Side-chain replacements in a nanobody against 3-isopropylmalate dehydratase

The target is 3-isopropylmalate dehydratase from Bacteroidota, possibly just one domain of it.

Target sequence: MYVRDLNGQQIEVTNLDQAIKQTGLFKEYSHKDESFSEFDKKQKAYWADMYEKLVALKERLSPH

Starting nanobody, numbered sequentially along the chain: QVQLVESGGGLVQAGGSLRLSCAASGSTSSLFLVGWYRQAPGKERELVAAIYIYFGRTYYADSVKGRFTISRDNAKNTVYLQMNSLKPEDTAVYYCAADDLDDNGEYWGQGTQVTVSS

Modelled complex:
Amino acid sequence: MYVRDLNGQQIEVTNLDQAIKQTGLFKEYSHKDESFSEFDKKQKAYWADMYEKLVALKERLSPH
Amino acid sequence: QVQLVESGGGLVQAGGSLRLSCAASGSTSSLFLVGWYRQAPGKERELVAAIYIYFGRTYYADSVKGRFTISRDNAKNTVYLQMNSLKPEDTAVYYCAADDLDDNGEYWGQGTQVTVSS
């Protein structure tokens, strides 16, 4: 299955639960070295968007 | 604990190519992001390229887009940086770095020298 990312690219998702778990961690990750703060800010925004889309997809596909 | 070993650096003429390797060993199962950094004399270290292990998402600095390609071989725990159309301004020590989710560890290799002559 595919999800469109923040940059408009189609991303293949082969394991939805694994993707949700990983993106949930990535959106909160920060490097200890402050020289990464700009990089971390951009990656967190990207992964937070992906996480929300994946959770929404799982909600739509799952029976209660 | 993780050890990273870079290889593939050397002397090359402008317009040439090199492939750097970053081999990871130790407790590598929770590594999620691997990047290549470079530092030229008198300059700050800069992120050149990075790859997320599961998603395959890549990042490139503007100065190397279209010339450098980062890739991974998960079976060998190795990340590669293919450097094409090399320029003298690419001359630097190149470092591999990896980020670990389990302990928020940041691991660095020893660096490999790349020298591009005109």

All structures and changes in binding described here are computed predictions, not measurements.

1. The first candidate makes F32L+R57D in the nanobody's CDR1 and CDR2. The starting design has no reliable placement on the target, so the old contacts are unknown. The pair weakens predicted binding and is dropped. This variant cannot be placed reliably either, which leaves the result unexplained.

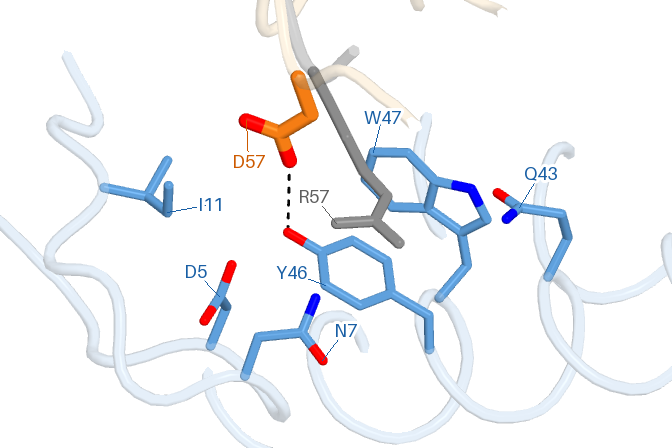
R57D near target Ile11, Gln43, Tyr46 and Trp47, with the old side chain gray, the new one orange and target residues blue. In every panel, a dashed line is a polar contact in that particular model; the text goes by what most predictions agree on, which may be fewer bonds.

2. Y52D+F55M replaces two CDR2 aromatics, again with no known partners. The variant's predicted affinity probably sinks below that of the starting design, which stays. Losing aromatic surface could be the cost, but there is still no dependable pose to check that against.

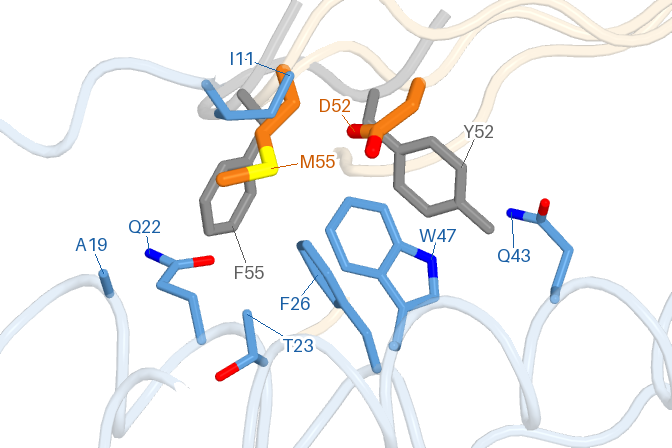
Y52D+F55M, with target Ile11, Thr23, Phe26, Gln43 and Trp47.

3. R57H+N104R changes CDR2 and CDR3 at positions whose contacts are likewise undefined. On this prediction, it would make binding stronger, and it becomes the best design so far. A credible pose emerges: binder His57 lies against target Tyr46 and Trp47, while binder Arg104 rests on target Tyr29 and hydrogen-bonds to the backbone of Ser30. Holding two separate patches may settle the orientation, though neither replacement can be credited alone.

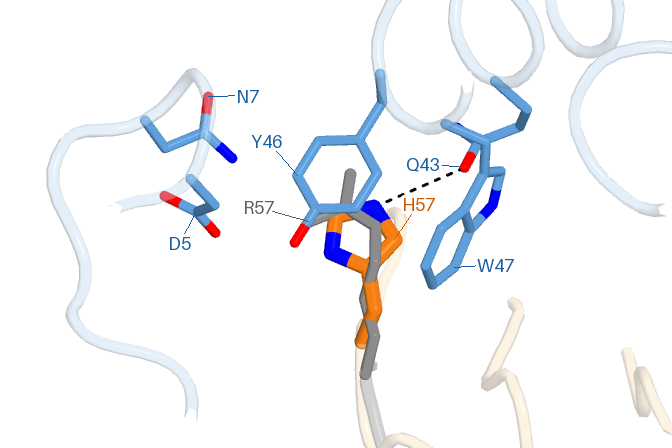
R57H, with target Gln43, Tyr46 and Trp47.

4. D99Y+L101F changes binder Asp99, which touches target Tyr29 and hydrogen-bonds to His31, and binder Leu101, which meets target Leu25. It leaves predicted binding about unchanged and is not kept. The new rings contact target Tyr29 and Leu25 respectively, and the pose shifts, with binder Tyr37 taking over the bond to His31. Gains and losses around the interface seem to cancel.

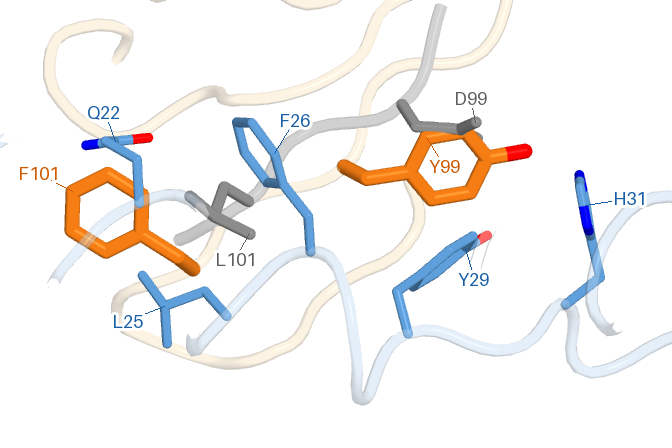
D99Y+L101F, with target Leu25, Phe26, Tyr29 and His31.

5. D103T+G105A alters two CDR3 residues that make no lasting contact with the target. Modelled affinity probably rises above that of the best design so far, and both replacements carry forward. Neither new residue engages the target steadily, but binder Leu101 now reaches target Phe26. Removing a charge and a flexible glycine may help the loop sit better.

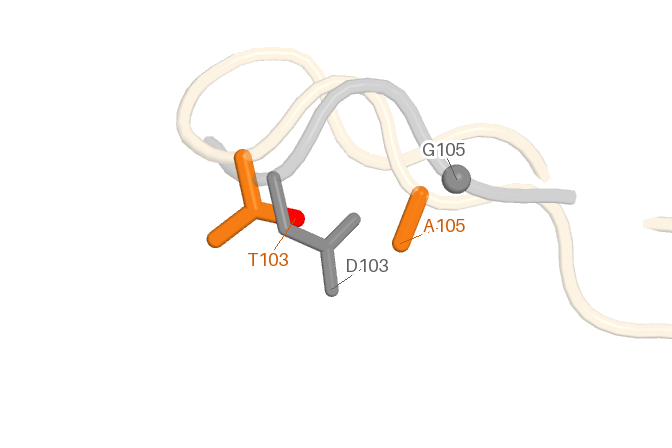
D103T+G105A, with no target residue near enough to draw.

6. E106T replaces a CDR3 glutamate that only grazes target His31 and Lys32. The prediction is for stronger binding, so it is kept. Thr106 merely brushes His31, but binder Tyr52 gains a hydrogen bond to target Gln43, and binder Arg104 regains its bond to the target Ser30 backbone. The benefit looks indirect, perhaps because a shorter, neutral residue lets other side chains settle.

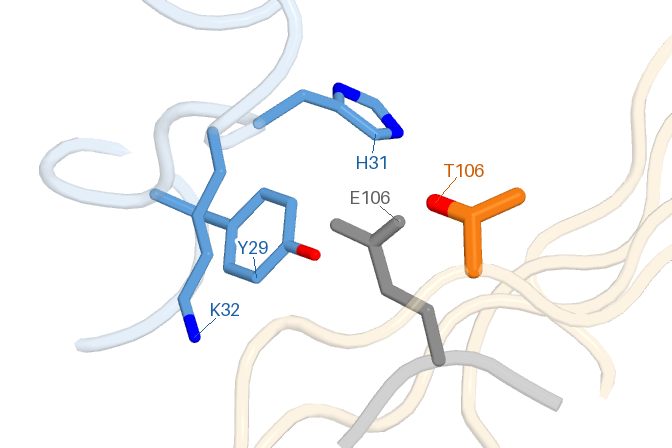
E106T, with target Tyr29, His31 and Lys32.

7. H57L+R104S replaces the histidine lying on target Tyr46 and Trp47, and the arginine that contacts target Tyr29, Lys32 and the Ser30 backbone. It greatly weakens predicted binding and is discarded. Leu57 keeps both aromatic partners, whereas Ser104 hardly reaches the target and loses the hydrogen bond. Serine is plausibly too short, although losing the histidine's polar ring may also matter.

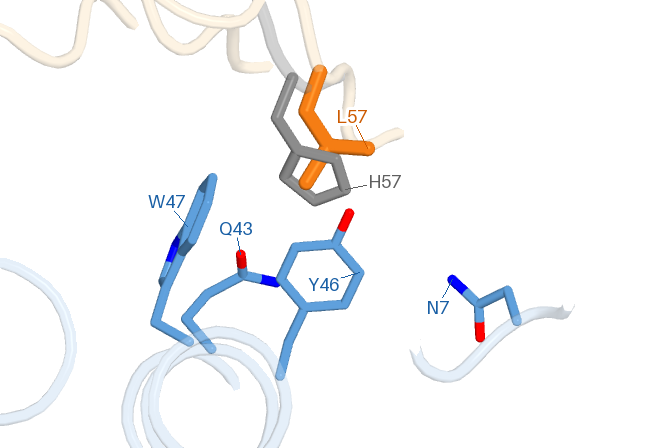
H57L, with target Asn7, Gln43, Tyr46 and Trp47.

8. D99H changes only the CDR3 aspartate that hydrogen-bonds to target His31. Computed affinity probably falls far below that of the best design so far, so Asp99 stays. His99 bonds to both target Tyr29 and His31, yet binder Arg104 loses its backbone bond to target Ser30. A compact carboxylate may complement His31 better than a bulkier ring, even one making extra contacts.

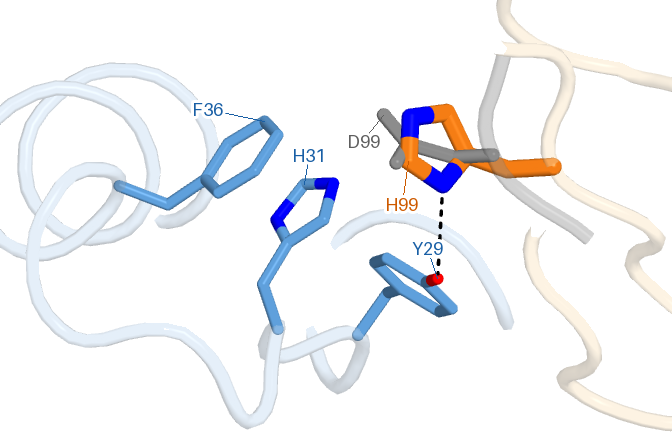
D99H, with target Tyr29, His31 and Phe36.

9. I53L+F55L changes binder Ile53, which has no stable target contact, and Phe55, which sits against target Thr23, Phe26 and Trp47. On this prediction, binding would be much stronger, and both replacements are adopted. Leu53 remains out of contact, while Leu55 nestles against target Ile11 and Trp47. Binder Tyr54 gains contact with target Gln18 and Ala19, including a hydrogen bond to the Ala19 backbone, although binder Tyr52 loses its bonds to target Gln43 and Trp47. The pair may let CDR2 seat Tyr54 more closely.

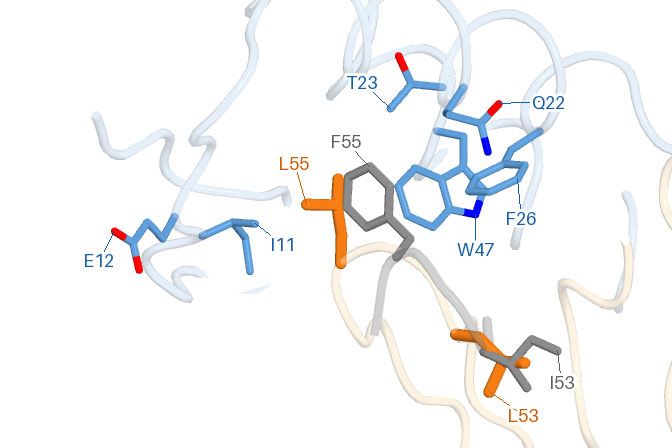
I53L+F55L, with target Ile11, Thr23, Phe26 and Trp47.

10. L55K+H57I replaces the leucine on target Ile11 and Trp47, and the histidine on target Tyr46 and Trp47, which now also hydrogen-bonds to Gln43. It sharply weakens modelled binding and is rejected. Lys55 trades its hydrophobic contacts for a bond to the target Glu12 backbone. Ile57 touches target Ile11 and both aromatics but cannot bond to Gln43. Binder Tyr52 recovers its hydrogen bonds while Tyr54 loses its own, and a charge beside this greasy patch may add to the cost.

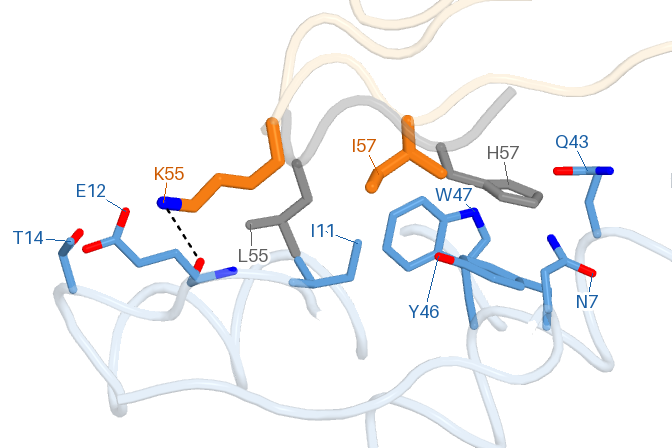
L55K+H57I, with target Ile11, Glu12, Gln43, Tyr46 and Trp47.

11. D99T puts a small, neutral residue in place of the aspartate bonded to target His31. Predicted affinity probably drops far below that of the best design so far, which stands. Thr99 leans on target Tyr29 and makes no bond to His31. Together with D99H, this suggests that the carboxylate matters in this pose. Tyr99 is tolerated in candidate 4, but with a second replacement and a shifted pose that gives His31 another partner.

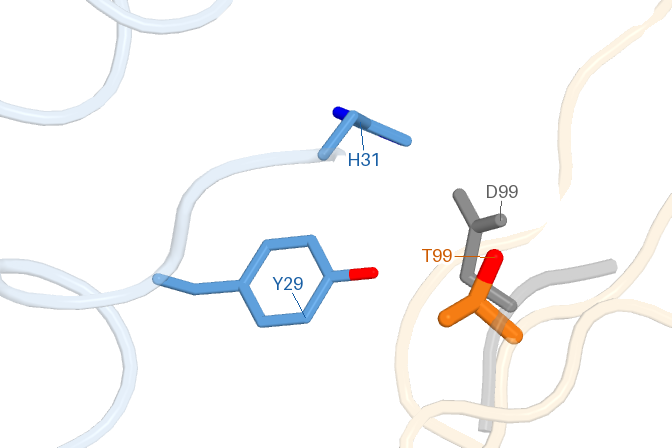
D99T, with target Tyr29 and His31.

12. L33F enlarges the CDR1 leucine that rests against target Phe39. Binding is expected to be much weaker, so the leucine is retained. Phe33 still touches Phe39, but binder Ala50 no longer does. The larger, rigid ring may keep Phe39 from fitting among the binder residues around it.

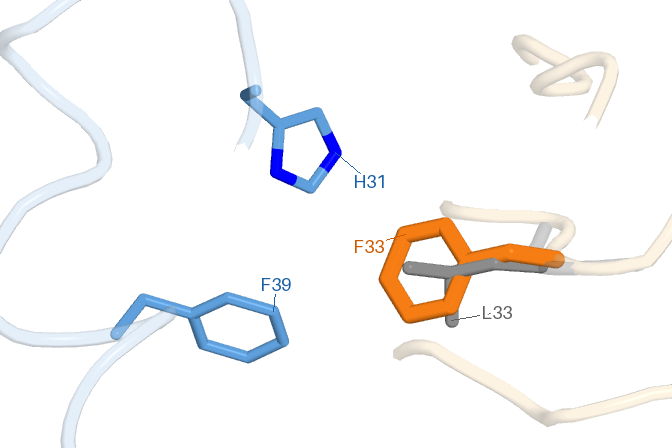
L33F, with target His31 and Phe39.

13. Y54L+D99G removes the tyrosine that spans target Gln18, Ala19, Gln22 and Phe26, along with the aspartate bonded to target His31. It greatly weakens predicted binding and is set aside. The nanobody can no longer be placed with confidence. Losing hydrogen-bonding anchors in two loops at once is a likely cause, but their shares cannot be separated.

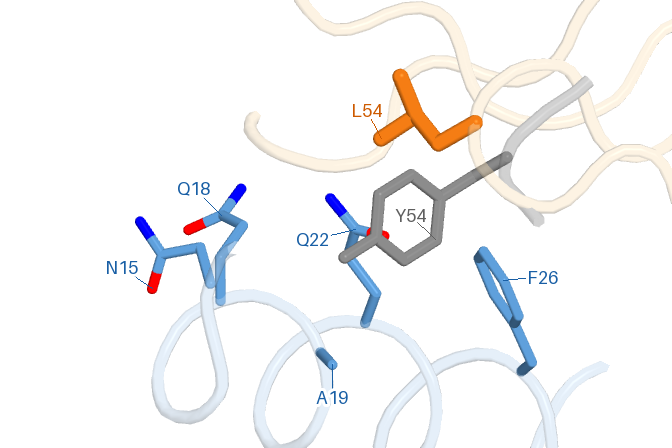
Y54L, with target Gln18, Ala19, Gln22 and Phe26.

14. L55M+R104S replaces the leucine on target Ile11 and Trp47 and the arginine at target Tyr29, Ser30 and Lys32. Modelled affinity probably sinks below that of the best design so far, and neither is kept. Met55 holds Trp47 but exchanges Ile11 for target Thr23, and Ser104 again only skims the surface. Both candidates carrying R104S lose ground, which points to arginine's reach without isolating it.

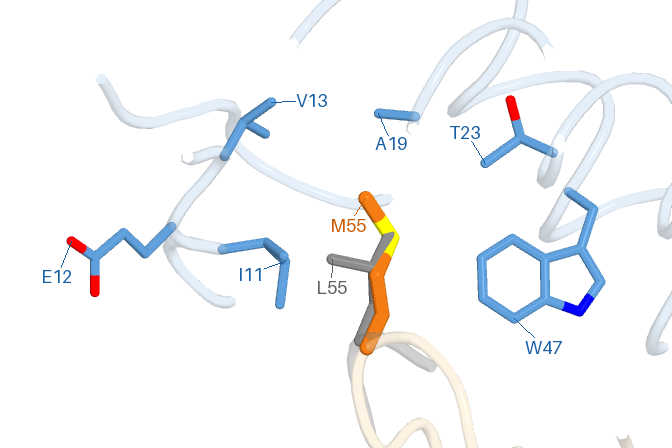
L55M, with target Ile11, Thr23 and Trp47.

15. L55F+H57W enlarges two CDR2 residues that between them contact target Ile11, Gln43, Tyr46 and Trp47. On this prediction, it would make binding far weaker, and it is dropped. Phe55 leaves Ile11 for target Ala19, Thr23 and Phe26 while keeping Trp47, and Trp57 retains the histidine's partners without the Gln43 hydrogen bond. Binder Tyr54 loses its hold on Ala19 and Phe26, so the added bulk may be displacing it.

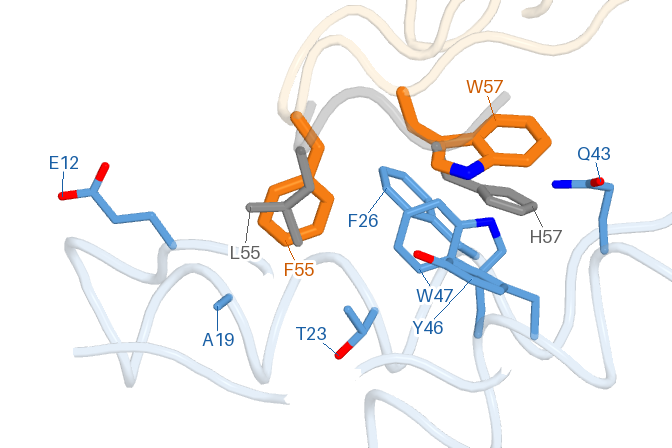
L55F+H57W, with target Ala19, Thr23, Phe26, Gln43, Tyr46 and Trp47.

16. H57Y+D99T changes the binder's hydrogen-bond partners for target Gln43 and His31. It weakens computed binding by a wide margin and is not carried forward. Tyr57 preserves the Gln43 bond and the aromatic contacts, but Thr99 misses His31, and binder Tyr54 lets go of target Gln18 and Ala19. Since D99T is very costly alone, this says little about tyrosine at 57.

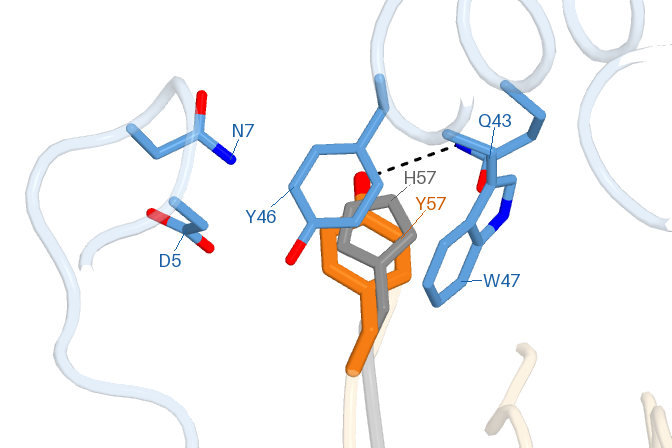
H57Y, with target Gln43, Tyr46 and Trp47.

17. L33S+T103V replaces the leucine against target Phe39 and a CDR3 threonine that just brushes target Lys32. Predicted affinity probably ends up far below that of the best design so far, so both are discarded. Neither new residue keeps a consistent target contact. Lost hydrophobic packing against Phe39 is the likelier cause, though Val103 could contribute.

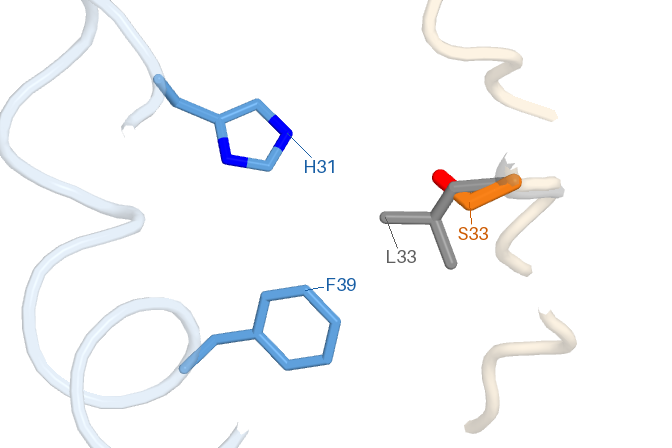
L33S, with target His31 and Phe39.

The best design overall is candidate 9, which carries I53L+F55L+R57H+D103T+N104R+G105A+E106T. It has a confidently modelled interface and is predicted to bind far better than the starting nanobody.

Final sequence: QVQLVESGGGLVQAGGSLRLSCAASGSTSSLFLVGWYRQAPGKERELVAAIYLYLGHTYYADSVKGRFTISRDNAKNTVYLQMNSLKPEDTAVYYCAADDLDTRATYWGQGTQVTVSS

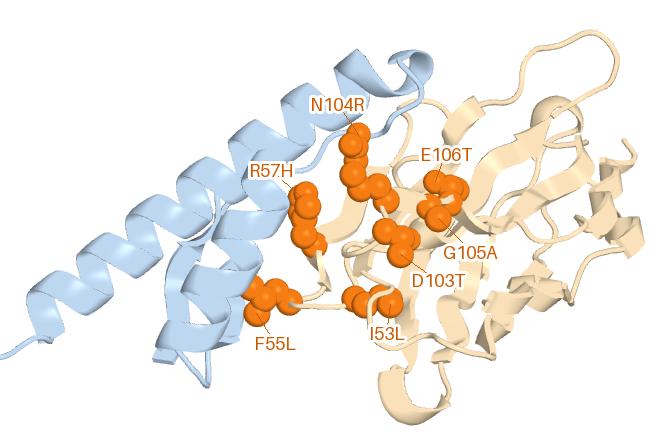
The whole final complex, with the target pale blue, the binder pale orange and side chains that differ from the start as orange spheres.

The predictions favor a binder that covers this target's exposed aromatics with well-fitted side chains and adds a few specific hydrogen bonds. In CDR2, that means Tyr52 against target Phe26, Gln43 and Trp47, and Tyr54 along the target helix, bonded to the Ala19 backbone. It also means a medium aliphatic residue such as Leu55 on target Ile11 and Trp47, and a compact polar ring such as His57 at target Gln43, Tyr46 and Trp47.

In CDR3, they favor Asp99 for target His31, hydrophobic Leu101 for target Leu25, Phe26 and Tyr29, and the long Arg104 for the target Ser30 backbone, with small neutral residues at binder positions 103, 105 and 106. Binder Leu33, Leu47, Ala50 and Tyr59 surround target Phe39, while binder Phe32 and Tyr37 add aromatic contacts.

The clearest things to avoid are histidine or threonine at binder position 99 and phenylalanine at 33, each tested alone. Paired replacements also argue, less firmly, against serine at 33 or 104, lysine at 55, bulky rings at 55 and 57 together, and removing or dislodging Tyr54.